# Designing a minibinder against a DNA polymerase beta-like region

The target is a DNA polymerase beta-like region from Bacillota, and the binder is a 65-residue minibinder.

Target: MPQGPNIVTPIVQAFLSALAAQGIQVERAMLFGSWARGEAKEGSDIDLLVVSPDFSGMPAWRRWEVLGKAAAQVMEPVEALAYSPEELDLCLEREGNFVRHVLTREQTIDYVGKSSEEEARAD

Starting binder: MRKSMIEMAKIVAKKIPLEKLRKLLKRLDKRYKENPEDFNIIRRANLLAFAIAYKEKKERLKRKR

Predicted structure:
Amino acid sequence: MPQGPNIVTPIVQAFLSALAAQGIQVERAMLFGSWARGEAKEGSDIDLLVVSPDFSGMPAWRRWEVLGKAAAQVMEPVEALAYSPEELDLCLEREGNFVRHVLTREQTIDYVGKSSEEEARAD
Amino acid sequence: MRKSMIEMAKIVAKKIPLEKLRKLLKRLDKRYKENPEDFNIIRRANLLAFAIAYKEKKERLKRKR
């Protein structure tokens, strides 16, 4: 049975708390993919786009370590993309960019930016 | 039945030494710089990083007993 995004909300919040414990203050945490579309099955990966100025200047392998540590702490299949705000802006300017596609063409839920108002309406 | 990312990461953590996992992750960083839109690189990186963190957590808990 497909499941809606409300099921993963506490998991995402715990994941964000685990990032904060590592010194990563997240400005945007946008759920996309099957959970955001209400098409997820039990065990589906949680696709998350994470934006933080604390990623600025951080090489990709370090960002992956930070994300992996948070995912392993909550023990959930979080598949995250990590960007600085400046990098997100650049992605949004490039035609054919995957992140641009997600943010302009797919349904997303932001758990940090405008998430509280949108989350309440999604119920 | 496809194995979850978590189950795959646990298998990888059990079979591959920690230092080798770290080297693999840094090699993916090089590939990522050359092709940052290759989502397969990101998927592999997430799995490897989970596996590394899982293995480190288990080793840390052993030392704290």

Every structure and binding effect described here comes from computation; none has been measured in a lab.

## 1. I42N

What does I42N, on the binder's helix 3, do to affinity for the target? No discernible effect is predicted, so the starting design remains the baseline. I42 packs against the target's L81. In the model, N42 keeps that contact and adds hydrogen bonds to W64 and to the backbone of A80. Asparagine's polar group can make bonds that isoleucine cannot, but swapping a greasy side chain for a polar one may carry a cost that cancels the gain.

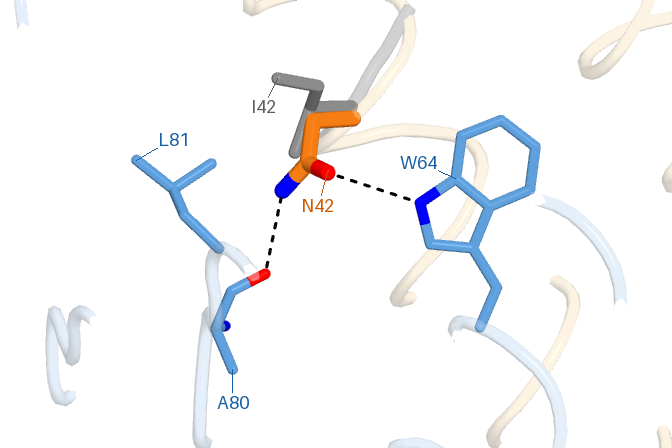
Close-up of I42N, with the old side chain in gray, the new one in orange and the target's W64, A80 and L81 in blue. In every panel, a dashed line is a polar contact in that particular model; the text counts only contacts that most of the models share.

## 2. K57Y

What should we expect from K57Y, near the end of helix 3, for target engagement? Probably no change, and the baseline stands. K57 only grazes the target's A72, and the modelled Y57 has no steady contact with the target at all. With so little at stake in either version, the position looks peripheral, which would explain why even a large aromatic ring makes no difference.

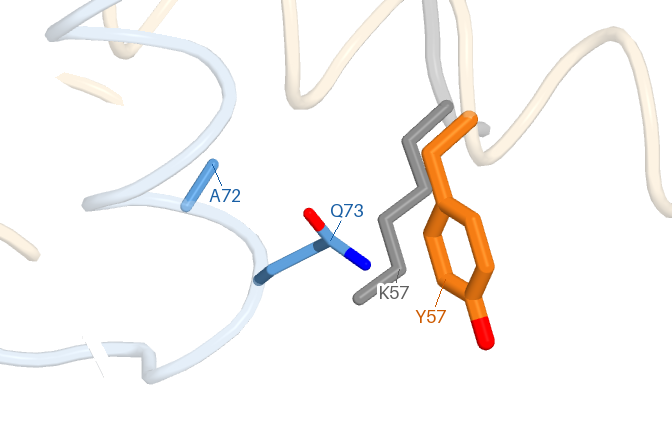
Close-up of K57Y beside the target's A72 and Q73.

## 3. I11M, R31A and R43K

How does the trio of I11M on helix 1, R31A on helix 2 and R43K on helix 3 look for binding? Unremarkable: predicted binding is unchanged, and none of the three is kept. Neither I11 nor R31 touches the target steadily, and their replacements don't either. R43 makes slight contact with the target's E79, as does K43. That substitution also preserves the positive charge, so the interface is left much as it was.

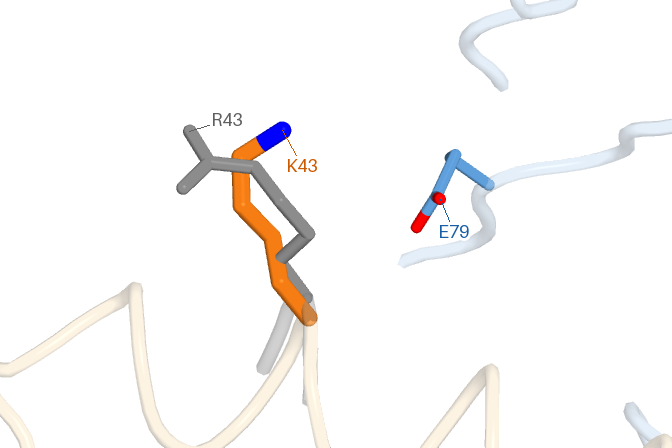
Close-up of R43K, one of the three substitutions, near the target's E79.

## 4. L25R

How is binding affected by L25R, on helix 2? Very negatively, according to the prediction, and the baseline is retained. L25 packs on the target's W64 and E65, while R25 manages only a light touch on E65. Nearby contacts disappear too: K26 with W61, L28 with W64, and I42 with L81. A likely reason is that a charged arginine is a poor substitute for a greasy leucine beside a tryptophan.

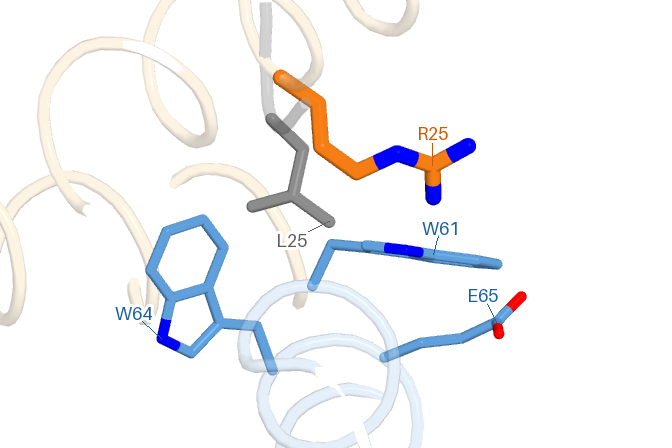
Close-up of L25R with the target's W61, W64 and E65.

## 5. F39L, I42N and A45G

Now I42N returns with two companions on helix 3, F39L and A45G. What happens to affinity? It is predicted to increase, and all three substitutions carry forward into a new baseline. L39 keeps its packing on the target's F98 but gives up L81. N42 again bonds to W64 and the backbone of A80, while G45 has only a faint contact with W64 where A45 packed on it. Elsewhere, E37 gains a hydrogen bond to N97 and I41 packs on W64.

I42N alone was predicted to be neutral, so the benefit depends on F39L, A45G or the combination. The contacts don't reveal which.

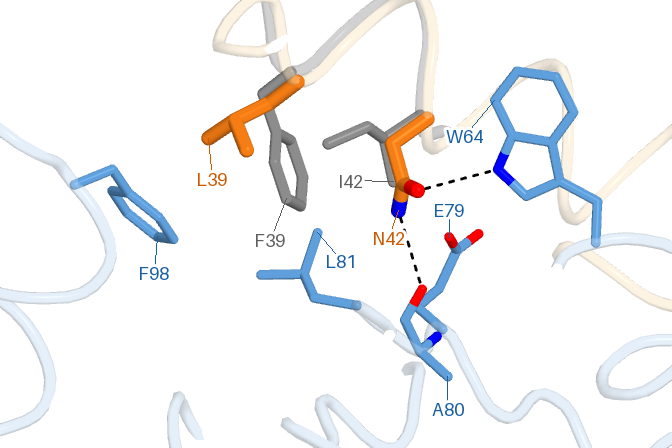
Close-up of F39L and I42N with the target's W64, E79, A80, L81 and F98.

## 6. I6V

What would I6V, on helix 1, mean for target engagement? Probably no change, so I6 stays in the baseline. Both side chains pack on the target's M75, E76 and P77. Valine is slightly smaller than isoleucine but just as greasy, and that similarity probably explains why the swap is tolerated.

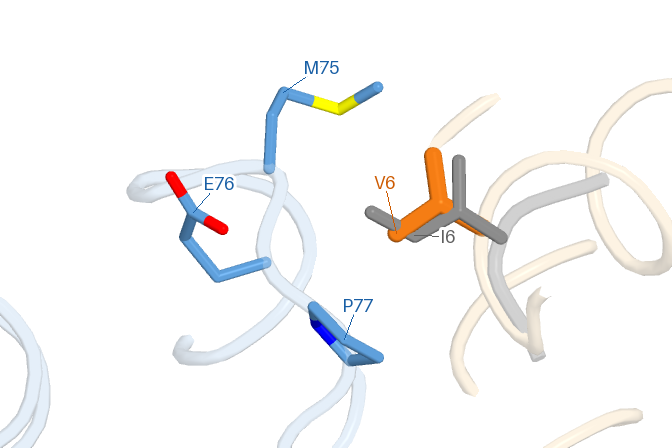
Close-up of I6V against the target's M75, E76 and P77.

## 7. D29I, L39D and Y54W

How does a candidate with D29I on helix 2, plus L39D and Y54W on helix 3, look for binding? Poor: predicted binding deteriorates sharply, and the baseline is unchanged. D29 packs on the target's W61 and hydrogen-bonds to the backbone of A60 and W61; I29 keeps only the packing. D39 loses L39's contact with F98, whereas W54 still packs on M75, as Y54 does.

The rest of the interface shifts as well, with new packing on W61 and W64 but losses at P77 and M75. Isoleucine's inability to make side-chain hydrogen bonds and aspartate's charge beside F98 are both plausible problems, but this candidate can't separate them.

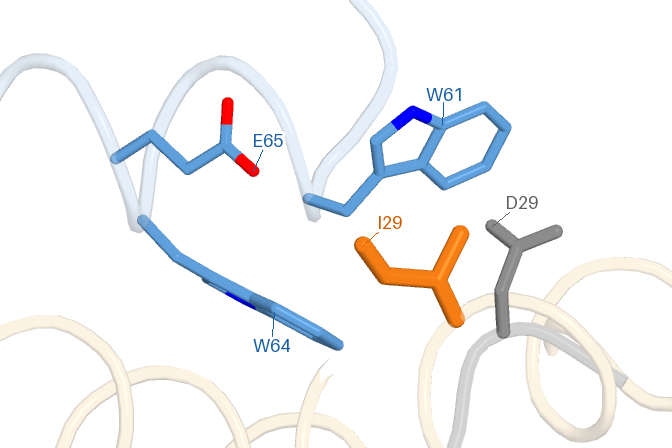
Close-up of D29I near the target's W61, W64 and E65, with the old binder laid onto the new pose.

## 8. D29N

How is binding affected by D29N, a change at the same helix 2 position? It isn't, really, by the model's estimate, and D29 remains in the baseline. N29 reproduces the whole set of contacts: hydrogen bonds to the backbone of the target's A60 and W61, plus packing on W61. Asparagine is close to aspartate in size and also polar, but it carries no charge. That suggests the hydrogen bonds matter more here than the negative charge.

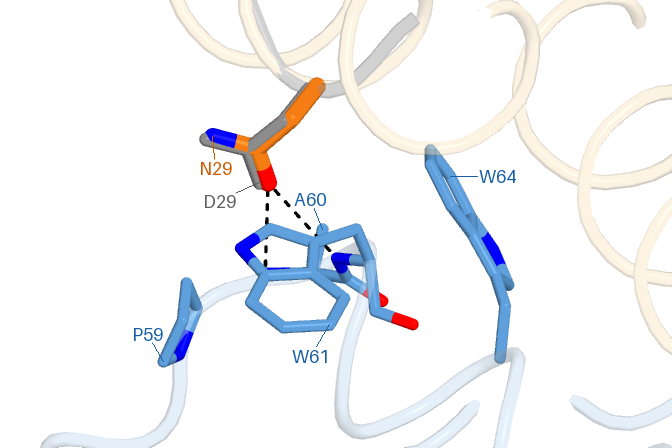
Close-up of D29N with the target's P59, A60, W61 and W64.

## 9. K26I

Does K26I, on helix 2, alter the binder's affinity for the target? No discernible effect is predicted, and the baseline keeps its lysine. K26 packs on the target's W61, and I26 does the same. Lysine has a long hydrocarbon stretch beneath its charge, so both residues can offer greasy surface to the tryptophan. The charge itself seems to add little here.

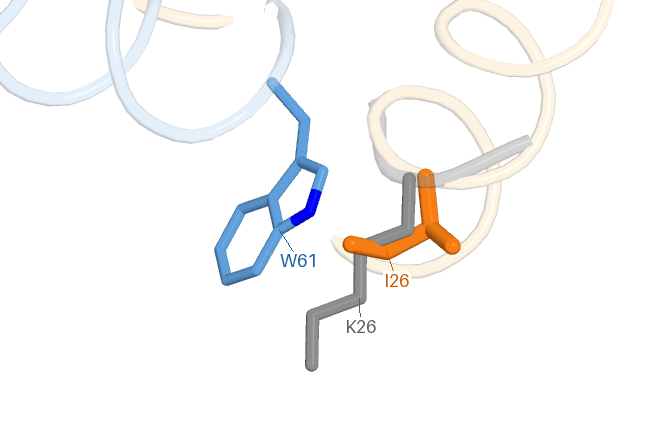
Close-up of K26I against the target's W61.

## 10. M5L, L24I and N40R

What do M5L on helix 1, L24I on helix 2 and N40R on helix 3 do together for target engagement? Probably nothing overall, so none is adopted. M5 packs on the target's P77, V78 and E79. L5 keeps P77 and E79, and its backbone gains a hydrogen bond to D45. Positions 24 and 40 have no steady target contact before or after.

The model also shows R43 packing on E79 and forming salt bridges with D45 and E79. Why these additions bring no predicted gain isn't clear from the contacts.

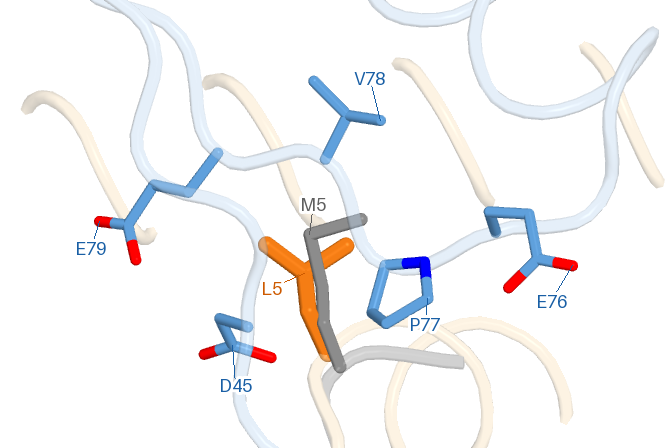
Close-up of M5L with the target's D45, E76, P77, V78 and E79.

## 11. N42A, G45L and N46H

How do three helix 3 substitutions, N42A, G45L and N46H, look for binding? Poor, with a large predicted loss, and the baseline holds. A42 has no steady target contact, so the hydrogen bonds from N42 to W64 and the backbone of A80 vanish, along with packing on L81. L45 packs on W64. H46 also reaches W64 while keeping N46's packing on E79 and its hydrogen bond to the backbone of A80.

Farther off, L28 loses W64 and D29 loses its bond to the backbone of A60. Alanine's lack of a polar group may contribute, but the three effects can't be untangled.

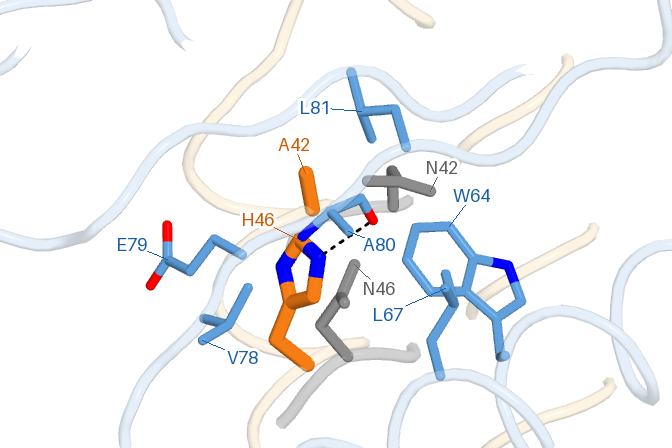
Close-up of N42A and N46H with the target's W64, L67, V78, E79, A80 and L81.

## 12. D29E, I41V and A49Y

How is binding affected when D29E on helix 2 joins I41V and A49Y on helix 3? Negatively, and by a wide margin in the prediction; the baseline carries on unaltered. E29 still packs on the target's W61 but loses the hydrogen bonds to the backbone of A60 and W61. V41 keeps its packing on W64, and Y49 spreads over W61, W64 and E65, where A49 touched only W64. K26 loses W61.

Glutamate's extra length may spoil the fit at position 29, and tyrosine's bulk may do the same at 49, though neither is tested alone here.

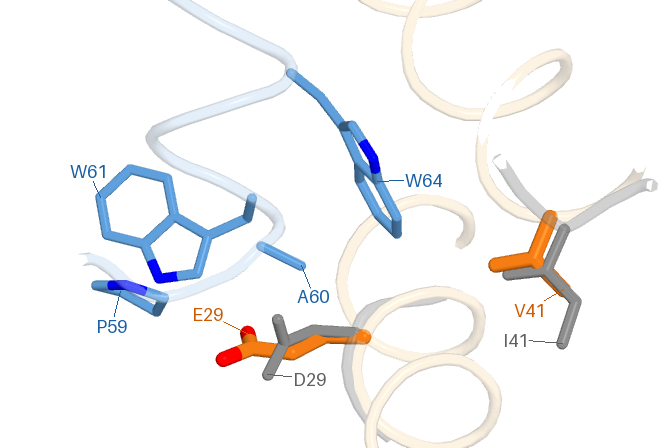
Close-up of D29E and I41V with the target's P59, A60, W61 and W64.

## 13. Y32H

What effect does Y32H, on helix 2, have on affinity? None that the prediction can discern, and Y32 stays in the baseline. Both tyrosine and histidine pack on the target's A60 and W64. Each has a flat aromatic ring, which probably lets the smaller histidine fill the same role.

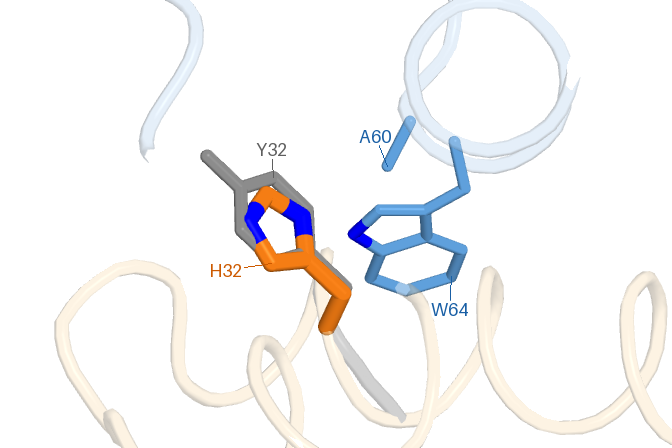
Close-up of Y32H beside the target's A60 and W64.

## 14. M5K

What would M5K, on helix 1, do for target engagement? Probably strengthen it, and K5 enters the baseline alongside L39, N42 and G45. M5 packs on the target's P77, V78 and E79. K5 keeps P77 and forms salt bridges with D45 and E79. At the start of the chain, M1 now packs on G43 and S44, and R2 gains a backbone-to-backbone hydrogen bond with G43, while I6 loses E76. The likely benefit is a positive charge placed among acidic residues.

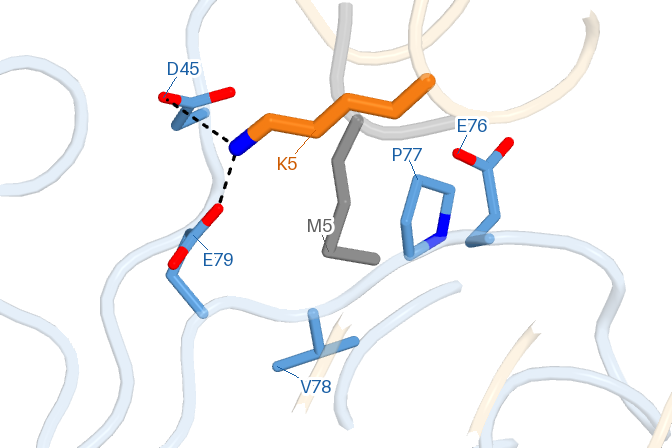
Close-up of M5K with the target's D45, E76, P77, V78 and E79.

## 15. N46S

How does N46S, on helix 3, look for binding? Poor; predicted binding falls far below the baseline, which keeps N46. The asparagine hydrogen-bonds to the backbone of the target's A80. S46 bonds to E79 instead, and contacts from M1 and R2 to G43 and S44 are lost. Serine is polar but shorter, so it probably cannot stand in for asparagine's reach to A80.

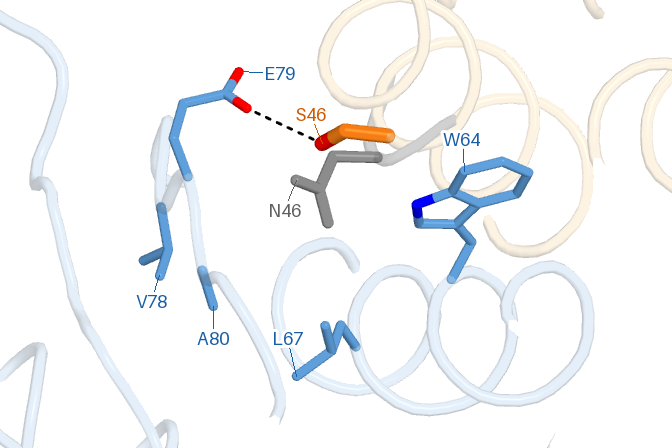
Close-up of N46S with the target's W64, L67, V78, E79 and A80.

## 16. Y32H, revisited

How is binding affected by Y32H now that K5 is in place? Still hardly at all, in the model's view, so the baseline again keeps tyrosine. H32 holds on to the target's A60 and W64. Small shifts appear elsewhere: L25 gains E65, M1 loses S44 and F50 loses E76. The shared aromatic character remains the simplest explanation for the tolerance.

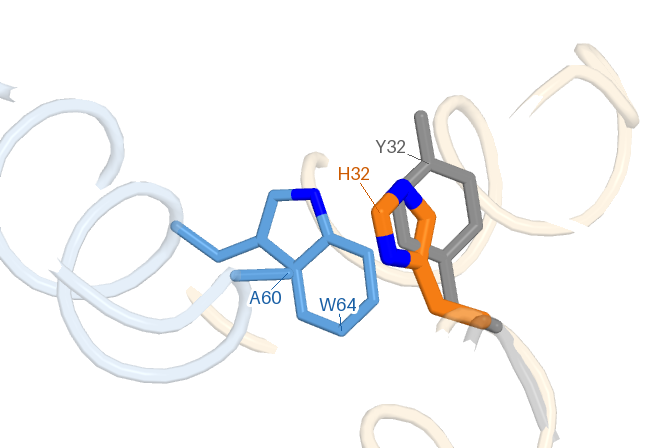
Close-up of Y32H in the K5-containing binder, with the target's A60 and W64.

## 17. K26M

Does K26M, on helix 2, change affinity for the target? No discernible effect is predicted, and lysine stays in the baseline. M26 packs on the target's W61, just as K26 does. Like isoleucine before it, methionine offers uncharged, greasy surface, which again seems enough beside this tryptophan.

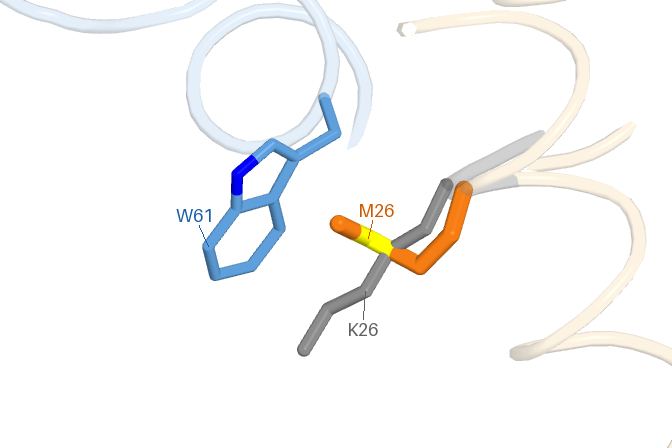
Close-up of K26M against the target's W61.

## 18. F50V

What should F50V, on helix 3, do to target engagement? Probably weaken it greatly, and F50 remains in the baseline. The phenylalanine packs on the target's A71, A72, M75, E76 and P77; V50 packs only on G68. The contacts from M1 and R2 to G43 also disappear, despite small gains by K5, I6 and L25. Valine is likely too small to fill the space that the aromatic ring occupies.

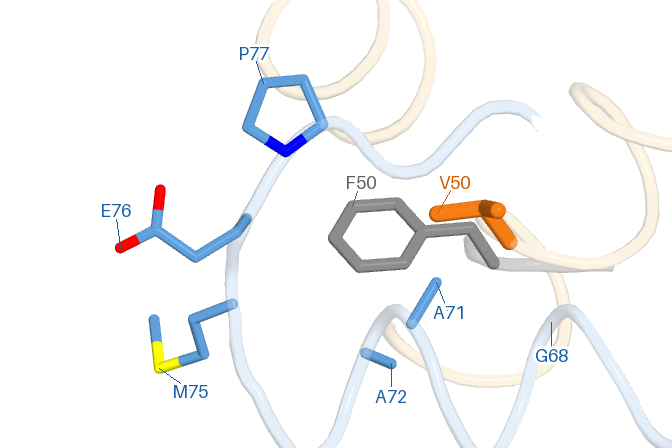
Close-up of F50V with the target's G68, A71, A72, M75, E76 and P77.

## 19. D29E, L39I and A49V

How does a candidate carrying D29E on helix 2 with L39I and A49V on helix 3 look for binding? Poor, with a large predicted drop, and the baseline survives intact. In that baseline, D29 bonds to the backbone of the target's A60 and W61, L39 packs on F98, and A49 packs on W64. The model doesn't settle on a reliable placement for the altered binder, so its new contacts can't be read, nor can the loss be assigned to one substitution.

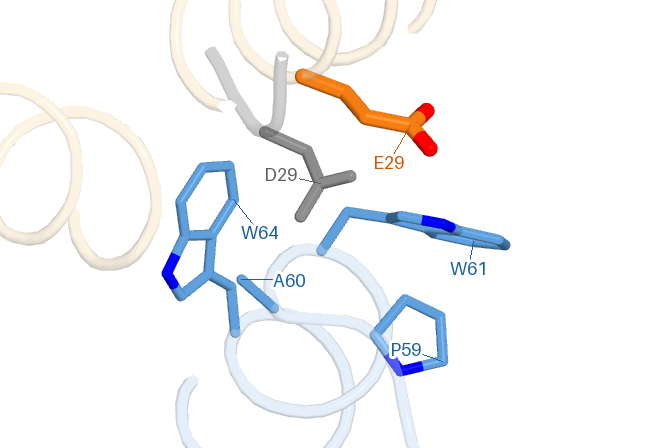
Close-up of D29E with the target's P59, A60, W61 and W64.

## The best design

The overall best is the baseline after M5K, which combines M5K, F39L, I42N and A45G. It is predicted to bind far better than the starting design.

Final binder: MRKSKIEMAKIVAKKIPLEKLRKLLKRLDKRYKENPEDLNINRRGNLLAFAIAYKEKKERLKRKR

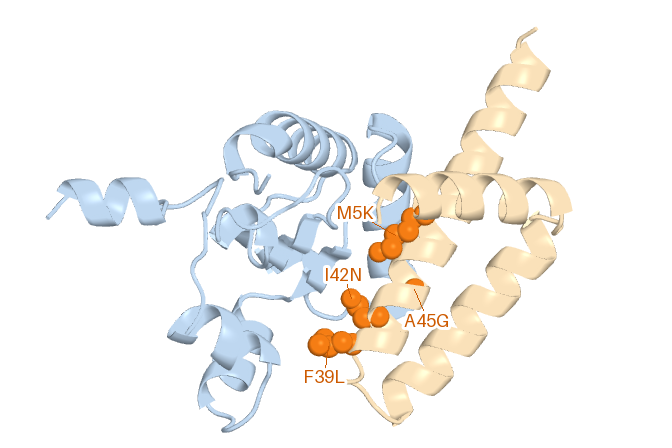
The whole final complex, with the target in pale blue, the binder in pale orange and the side chains that differ from the start as orange spheres.

## What this target wants from a binder

The predictions favor a greasy helix 2 face against the target's W61 and W64. Position 25 suits leucine and not arginine. Position 26 is more forgiving, accepting lysine, isoleucine or methionine, while position 32 accepts tyrosine or histidine. On helix 3, position 50 needs phenylalanine's bulk rather than valine.

Polar side chains matter where they meet the target's backbone. At position 29, aspartate and asparagine both keep the bonds to A60 and W61; isoleucine and glutamate appear only in losing combinations, so they are best treated with caution. Asparagine at 46 is favored over serine. Asparagine at 42 makes useful-looking bonds, but alone it is predicted to be neutral, and the value of leucine at 39 and glycine at 45 is known only as part of a set.

Near the acidic D45 and E79, a positive charge at position 5 is favored over methionine. At position 6, isoleucine and valine serve equally well. The main things to avoid are charge in the greasy patch around W64, a small side chain at 50, and the loss of the hydrogen bond from position 46 to A80.